Researcher: The target is a nucleotidyltransferase domain-containing protein from Acidaminococcaceae, and the site spans a helical surface, a loop and a strand. The binder is a nanobody.

Target sequence: MCKMIHFKDGKYVADIKYKYIQNIVKQAEQCKHINRIMLFGSSLEERCTDKSDIDIAVFGDKTREKYLVSKEFKDFHHRVFRYDMDQEYDILYFVDGKKYEGMIMQNIYNGLEIYRRAGA

Starting nanobody: EVQLVESGGGLVQPGGSLTLSCAASGFTFSSFAMAWYRQAPGKKRELVAGILSDGTTSYMDSVKGRFTISRDNAKNSVYLQMNSLRAEDTAVYYCATSGPFLFRNRLRLKFDLWGQGTLVTVSS

Co-folded model of the target and the binder:
């Protein structure tokens, strides 16, 4: 169990993950190919613990094939992880503007938008 | 199959030095983060040092300045140089890796594949 802390627009995140979420936003600002990021899973819930992964969905302008080999996304992943390599992350990538379906997508779409690139 | 094999453990006096090695096989070593963890009897496993594929390193506070993690991608190996050893460094040391992408669009940033460990004992 954890406390919930206000993030923005009346939405709350687990207090124990707040600093990691702020770092994700900071590093996303350095990547021009990231349009928005949705936070989902236990980081939005009181059940969150120190051992919980941080679950994010990244929506970008590269195809999935180009994402896998992108230096810019690889740099983003490194900057996120190096902040504290003891914190674990589960990162999903989607092409922004495409429609996706399924249970995981419902969780993502109902999550919290923690980052949106200006003009996206 | 992925294998991580640690070596270099042993008995050493306080103030001494020891180099741990980890040989990796079964994956594209140069693409993955590597780490050393340790676990003393009755204690939780703890991250000692990590090294990303680009060479960026991180250390737990109690080992900063005493331990150095390095990697040699040509030899598929990661090393832990341990200097100024103390009794509290006594533990089984494990090599670990972040593992590959689970799917084309999913990346887990965590150390979830482990070796068998090598014992380091720091004792008079």
């Amino acid at each position: 169990m954890c406390k919930m802390i206000h993030f923005k627009d009346g939405k709350y995140v687990a207090d124990i993950k707040y600093k990691y979420i702020q770092n994700i936003v900071k590093q996303a600002e350095q990547c021009k190919h990231i349009n928005r990021i949705m936070l989902f899973g236990s980081s939005l819930e009181e059940r969150c613990t120190d051992k919980s992964d941080i679950d994010i969905a990244v929506f970008g302008d590269k195809t999935r094939e180009k994402y896998l080999v992108s230096k810019e996304f690889k740099d983003f992943h490194h900057r996120v992880f190096r902040y504290d390599m003891d914190q674990e992350y589960d990162i999903l990538y989607f092409v922004d503007g495409k429609k996706y379906e399924g249970m995981i997508m419902q969780n993502i779409y109902n999550g919290l938008e923690i980052y949106r690139r200006a003009g996206a | 199959e992925v294998q991580l094999v640690e070596s270099g453990g042993g008995l050493v006096q306080p103030g001494g030095s020891l180099t741990l090695s980890c040989a990796a096989s079964g994956f594209t070593f140069s693409s993955f983060a590597m780490a050393w963890y340790r676990q003393a009897p009755g204690k939780k496993r703890e991250l000692v040092a990590g090294i990303l594929s680009d060479g960026t390193t991180s250390y737990m506070d109690s080992v900063k300045g005493r331990f150095t993690i390095s990697r040699d991608n040509a030899k598929n190996s990661v090393y832990l140089q341990m200097n100024s050893l103390r009794a509290e460094d006594t533990a089984v040391y494990y090599c670990a890796t972040s593992g590959p992408f689970l799917f084309r669009n999913r990346l887990r940033l965590k150390f979830d594949l482990w070796g068998q460990g090598t014992l380091v004992t720091v004792s008079s």

How do they meet?

Modeller: Every structure and ranking here is a prediction from a modelled interface, not a measurement. Numbering runs sequentially along each chain, without an antibody scheme. The nanobody's CDR2 faces target His78, Phe81, Arg82 and Met85, while CDR3 pairs its backbone with the target strand at Tyr89, Ile91 and Tyr93. Each mutant is compared with the parent, the best design so far.

Researcher: What happens with p.Gly50Trp in CDR2 plus p.Arg106Met in CDR3?

Modeller: The mutant scores below the parent. Binder Gly50 grazes target Met85, and binder Arg106 forms a salt bridge with target Asp90 while resting on Leu92. The mutant has no reliable pose, so either added bulk or lost charge could be responsible.

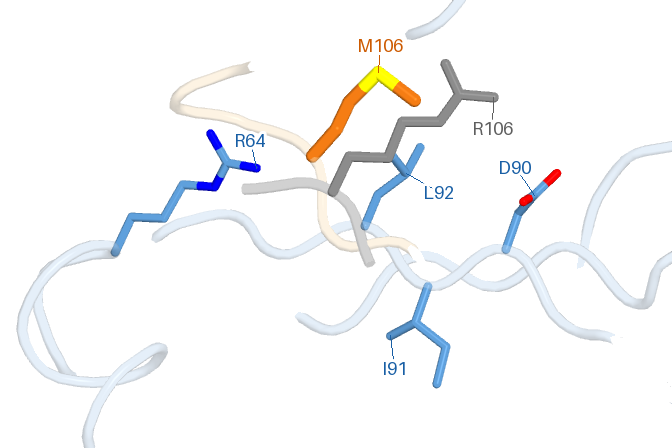
The p.Arg106Met replacement, old side chain gray and new orange, with target Arg64, Asp90, Ile91 and Leu92 in blue. Throughout, dashed lines are the polar contacts of just the one model drawn; some don't hold up in repeat predictions, and the text doesn't count them.

Researcher: And p.Leu52Tyr in CDR2?

Modeller: It ranks lower. The leucine nestles against target His78, Phe81 and Met85. With tyrosine the placement is uncertain; a larger, hydroxyl-bearing ring may fit this mostly nonpolar patch poorly.

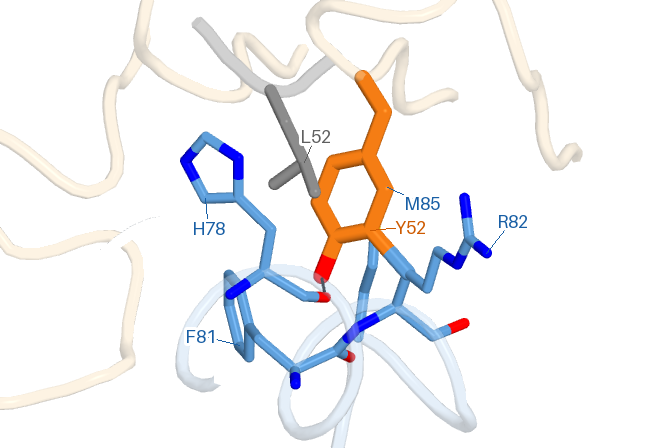
The p.Leu52Tyr replacement beside target His78, Phe81, Arg82 and Met85.

Researcher: How about p.Ser53Gly in CDR2 with p.Arg104Tyr in CDR3?

Modeller: They rank about level with the parent, which stays. Glycine loses a faint contact with target His78, and tyrosine packs against target Arg64 where arginine only brushed Leu68. Binder Thr56 and Asn105 stop packing against target Arg82 and Tyr93, respectively, so gains and losses may cancel.

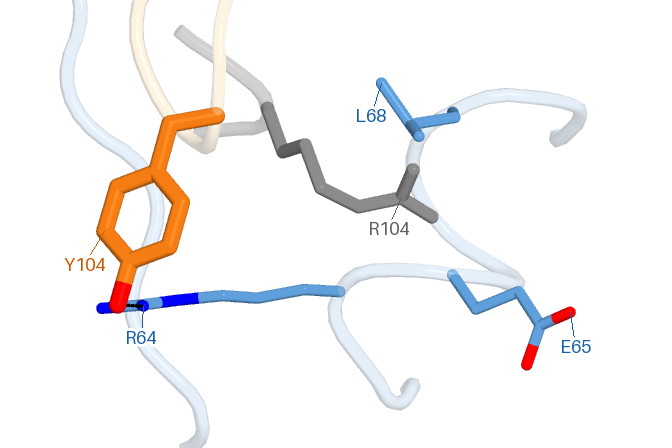
The p.Arg104Tyr replacement near target Arg64, Glu65 and Leu68.

Researcher: What does p.Leu109Ile do in CDR3?

Modeller: It scores below the parent. The leucine sits against target Phe81, Tyr89 and Ile91 and shares a backbone hydrogen bond with Tyr89. No dependable pose emerges for isoleucine, whose branch next to the backbone may disturb that fit.

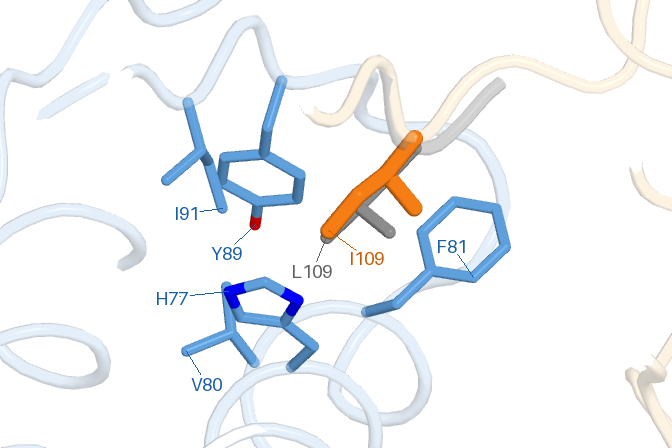
The p.Leu109Ile replacement among target His77, Val80, Phe81, Tyr89 and Ile91.

Researcher: And p.Ser58Ile in CDR2 together with p.Leu107His in CDR3?

Modeller: That pair ranks lower. The serine contacts target Met85; the leucine lies against target His77 and pairs with the Ile91 backbone. Histidine might be too polar there, but the new contacts are uncertain and neither replacement is isolated.

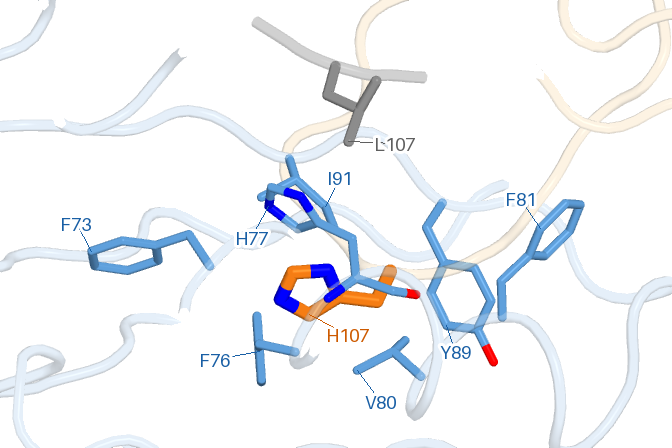
The p.Leu107His replacement laid onto the parent's pose, near target His77, Val80, Phe81 and Ile91.

Researcher: What about p.Arg106His and p.Lys110Leu, both in CDR3?

Modeller: Together they score below the parent. The arginine pairs with target Asp90, and the lysine lies along target Glu88. Removing positive charge beside these acids is a plausible cost, though there is no trustworthy pose to confirm it.

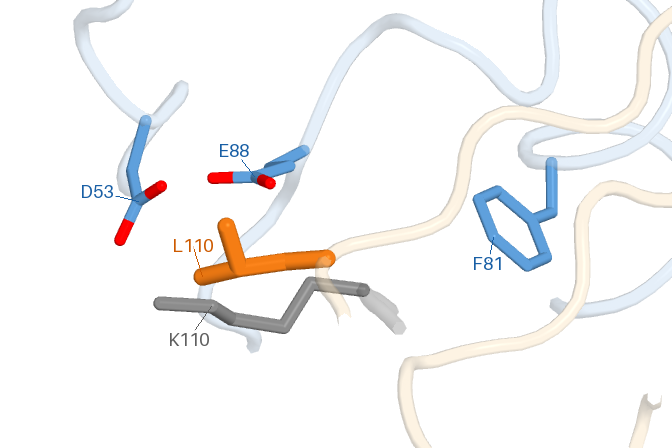
The p.Lys110Leu replacement laid onto the parent's pose, with target Asp53, Phe81 and Glu88.

Researcher: And p.Arg106Asp with p.Leu109Phe?

Modeller: This mutant also ranks lower, and its placement is unresolved. Aspartate could repel target Asp90, the arginine's partner, while phenylalanine could crowd the leucine's place by target Phe81 and Tyr89. Every mutant replacing binder Arg106 so far carries another change, so its own contribution is unclear.

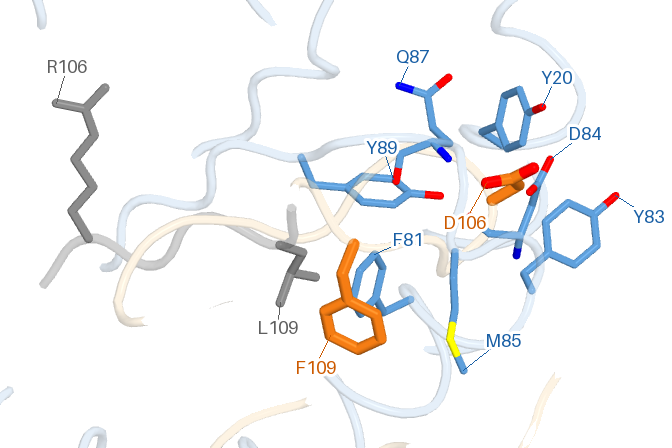
The p.Leu109Phe and p.Arg106Asp replacements laid onto the parent's pose, with target Phe81, Met85, Gln87 and Tyr89.

Researcher: How do p.Thr56Trp in CDR2 and p.Arg104Pro in CDR3 fare?

Modeller: They score above the parent, and both carry forward. Threonine contacts target Arg82, whereas tryptophan covers both Arg82 and Met85. Proline, like arginine, just skims target Leu68. Binder Leu109 gains target Val80, while binder Ser58 and Asn105 lose packing with target Met85 and Tyr93. The broad indole may bury more surface, or proline may stiffen CDR3; their effects aren't separated here.

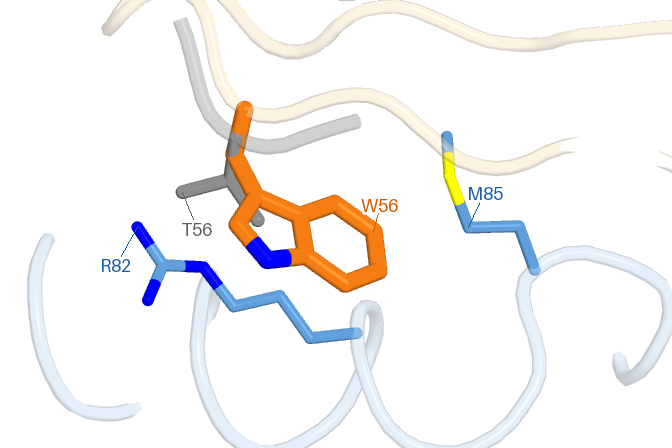
The p.Thr56Trp replacement with target Arg82 and Met85.

Researcher: On that parent, what does p.Gly50Met do?

Modeller: It ranks far lower. Glycine only just reaches target Met85, and the mutant cannot be placed with confidence. There may be no room for a long side chain.

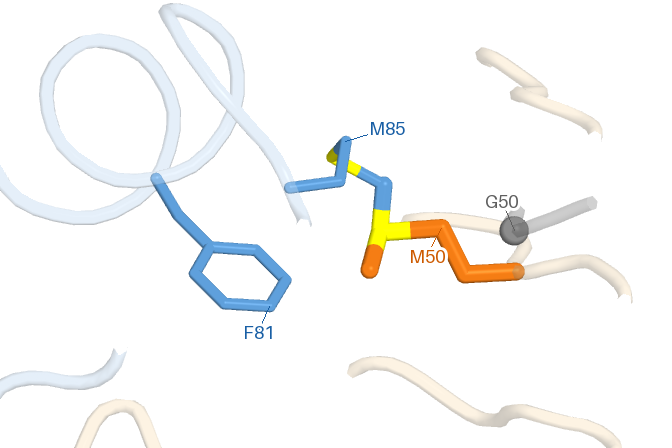
The p.Gly50Met replacement near target Phe81 and Met85.

Researcher: And p.Gly50Ser?

Modeller: Serine also scores far below the parent. It turns glycine's glancing touch on target Met85 into packing, so the contacts don't explain the drop. Tryptophan, methionine and serine all appear in lower-ranked mutants, suggesting that this position needs glycine's tiny size or backbone freedom.

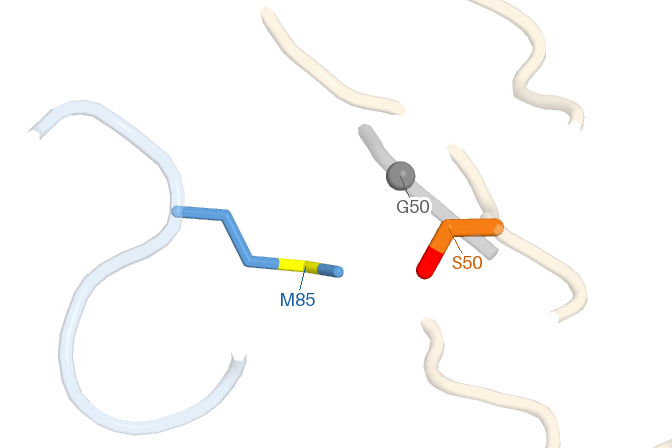
The p.Gly50Ser replacement beside target Met85.

Researcher: What about p.Ser98Thr in CDR3?

Modeller: It ranks higher and becomes the parent. Serine has no consistent target contact, but threonine meets target Phe81, probably because its extra methyl reaches the ring. The gain comes despite binder Asp54 losing its hydrogen bond to target His78 and binder Leu109 leaving target Val80.

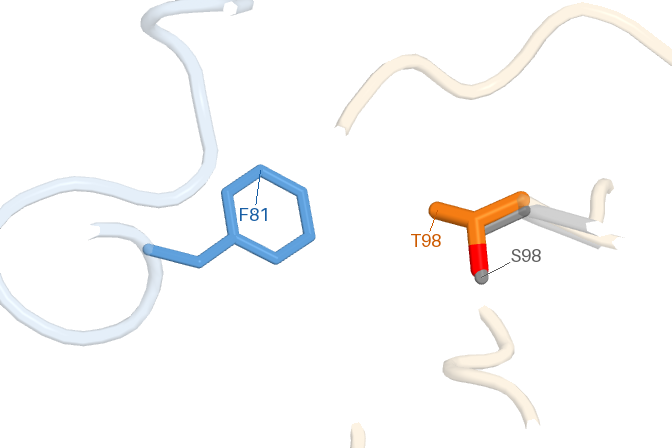
The p.Ser98Thr replacement beside target Phe81.

Researcher: And p.Trp56Asp in CDR2?

Modeller: That scores below the parent, so tryptophan stays. Aspartate exchanges packing against target Arg82 and Met85 for a salt bridge to Arg82. Target Met85 regains binder Ser58 but loses binder Phe111. Broad coverage seems worth more here than a charge pair, which must compete with water.

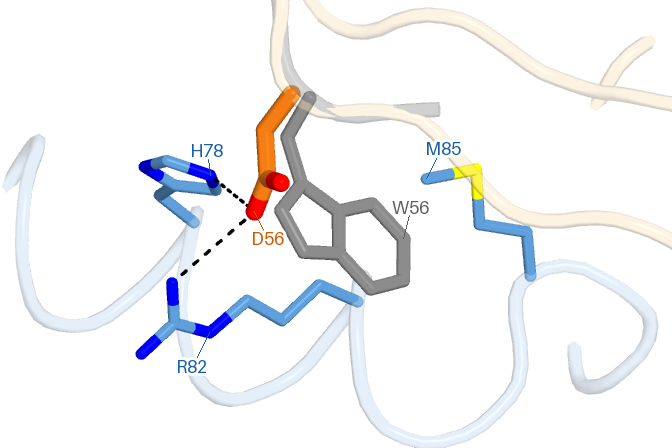
The p.Trp56Asp replacement with target His78, Arg82 and Met85.

Researcher: How does p.Asn105Tyr in CDR3 compare?

Modeller: It scores about the same and isn't kept. Both residues contact target Arg64 and hydrogen-bond through the backbone to Tyr93. Tyrosine also reaches target Leu68, with no evident benefit.

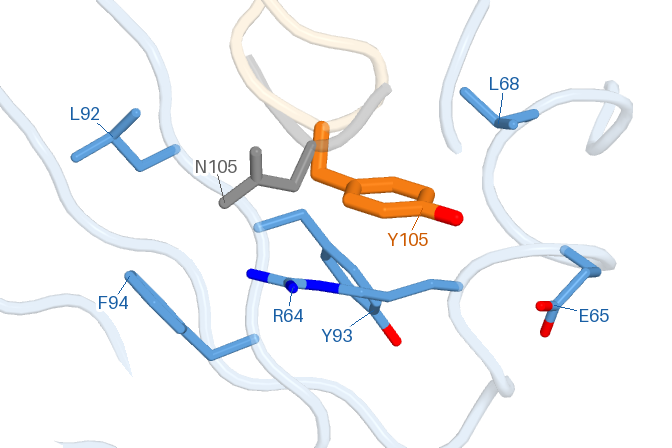
The p.Asn105Tyr replacement near target Arg64, Leu68, Leu92 and Tyr93.

Researcher: And p.Leu107Val, in the same loop?

Modeller: Valine ranks higher and joins the parent. It keeps leucine's contact with target His77 and backbone bond to Ile91, and adds target Tyr67. Binder Asp54 recovers its hydrogen bond to target His78, and the binder's Phe111 backbone gains one to target Glu88. Valine favors extended backbones, which may help CDR3 settle along the strand.

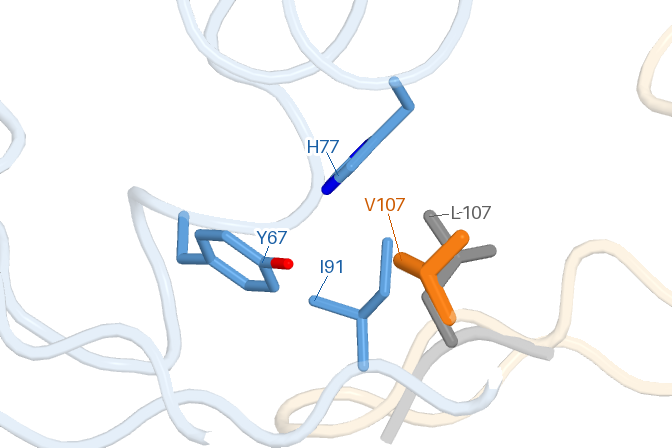
The p.Leu107Val replacement among target Tyr67, His77 and Ile91.

Researcher: What about p.Thr98Tyr with p.Arg108His, both in CDR3?

Modeller: The mutant scores far below the parent. Tyrosine loses threonine's contact with target Phe81 and finds no stable substitute. Histidine, like arginine in this parent, only grazes target Tyr89 and Asp90. The backbone bond from binder Phe111 to target Glu88 disappears, though binder Asn105 regains packing with target Tyr93. An oversized tyrosine is a plausible cause, but the lost charge could matter too.

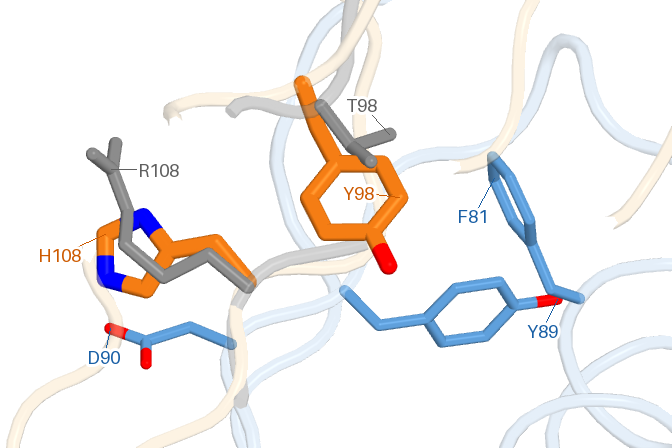
The p.Arg108His and p.Thr98Tyr replacements with target Phe81, Tyr89 and Asp90.

Researcher: And p.Asn105Tyr combined with p.Val107Tyr?

Modeller: They rank lower. Both backbone bonds survive, binder Tyr105 adds target Leu92 to its Arg64 contact, and binder Pro104 settles against target Leu68. Binder Tyr107 keeps target His77 but loses Tyr67. Since p.Asn105Tyr alone is about neutral in an earlier parent, the large ring at 107 is the likelier cause.

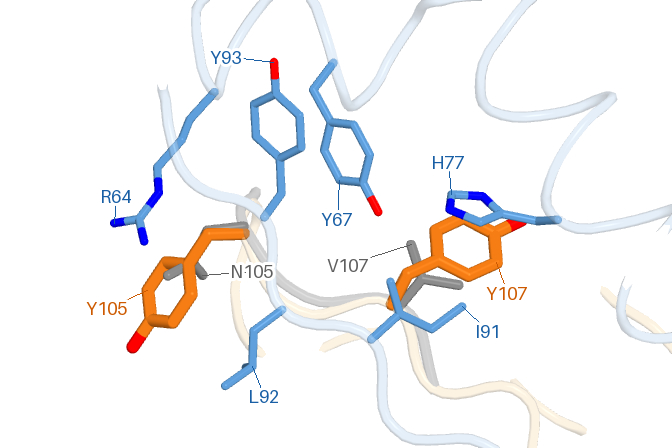
The p.Val107Tyr and p.Asn105Tyr replacements with target Arg64, Tyr67, His77, Ile91, Leu92 and Tyr93.

Researcher: Which design ranks highest overall?

Modeller: The one carrying p.Thr56Trp, p.Ser98Thr, p.Arg104Pro and p.Leu107Val. It scores far above the start, and its interface is predicted with confidence.

Final nanobody: EVQLVESGGGLVQPGGSLTLSCAASGFTFSSFAMAWYRQAPGKKRELVAGILSDGWTSYMDSVKGRFTISRDNAKNSVYLQMNSLRAEDTAVYYCATTGPFLFPNRVRLKFDLWGQGTLVTVSS

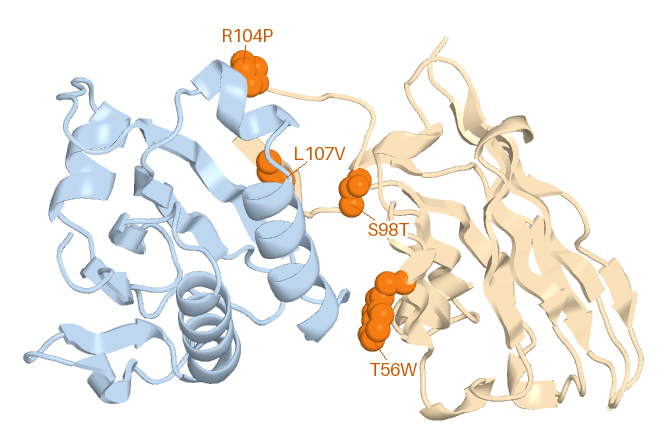
The whole final complex, target pale blue and binder pale orange, with side chains that differ from the start as orange spheres.

Researcher: So what does this target want from a binder?

Modeller: The predictions favor backbone pairing from binder positions 105, 107 and 109 to target Tyr93, Ile91 and Tyr89, supported by closely fitted side chains. That means valine at 107 against target Tyr67 and His77, and binder Leu52, Thr98, Leu109 and Phe111 around target Phe81. They also favor a broad aromatic at binder 56 over target Arg82, and glycine at binder 50. In the top design, binder Arg106 and Lys110 form salt bridges with target Asp90 and Asp53, so those charges look worth keeping, although neither is tested alone.

On the binder, the predictions argue against adding a side chain at 50, tyrosine at 52, aspartate at 56 and isoleucine at 109. Less certainly, because the evidence comes from paired replacements, they disfavor aromatic rings at 98, 107 and 109.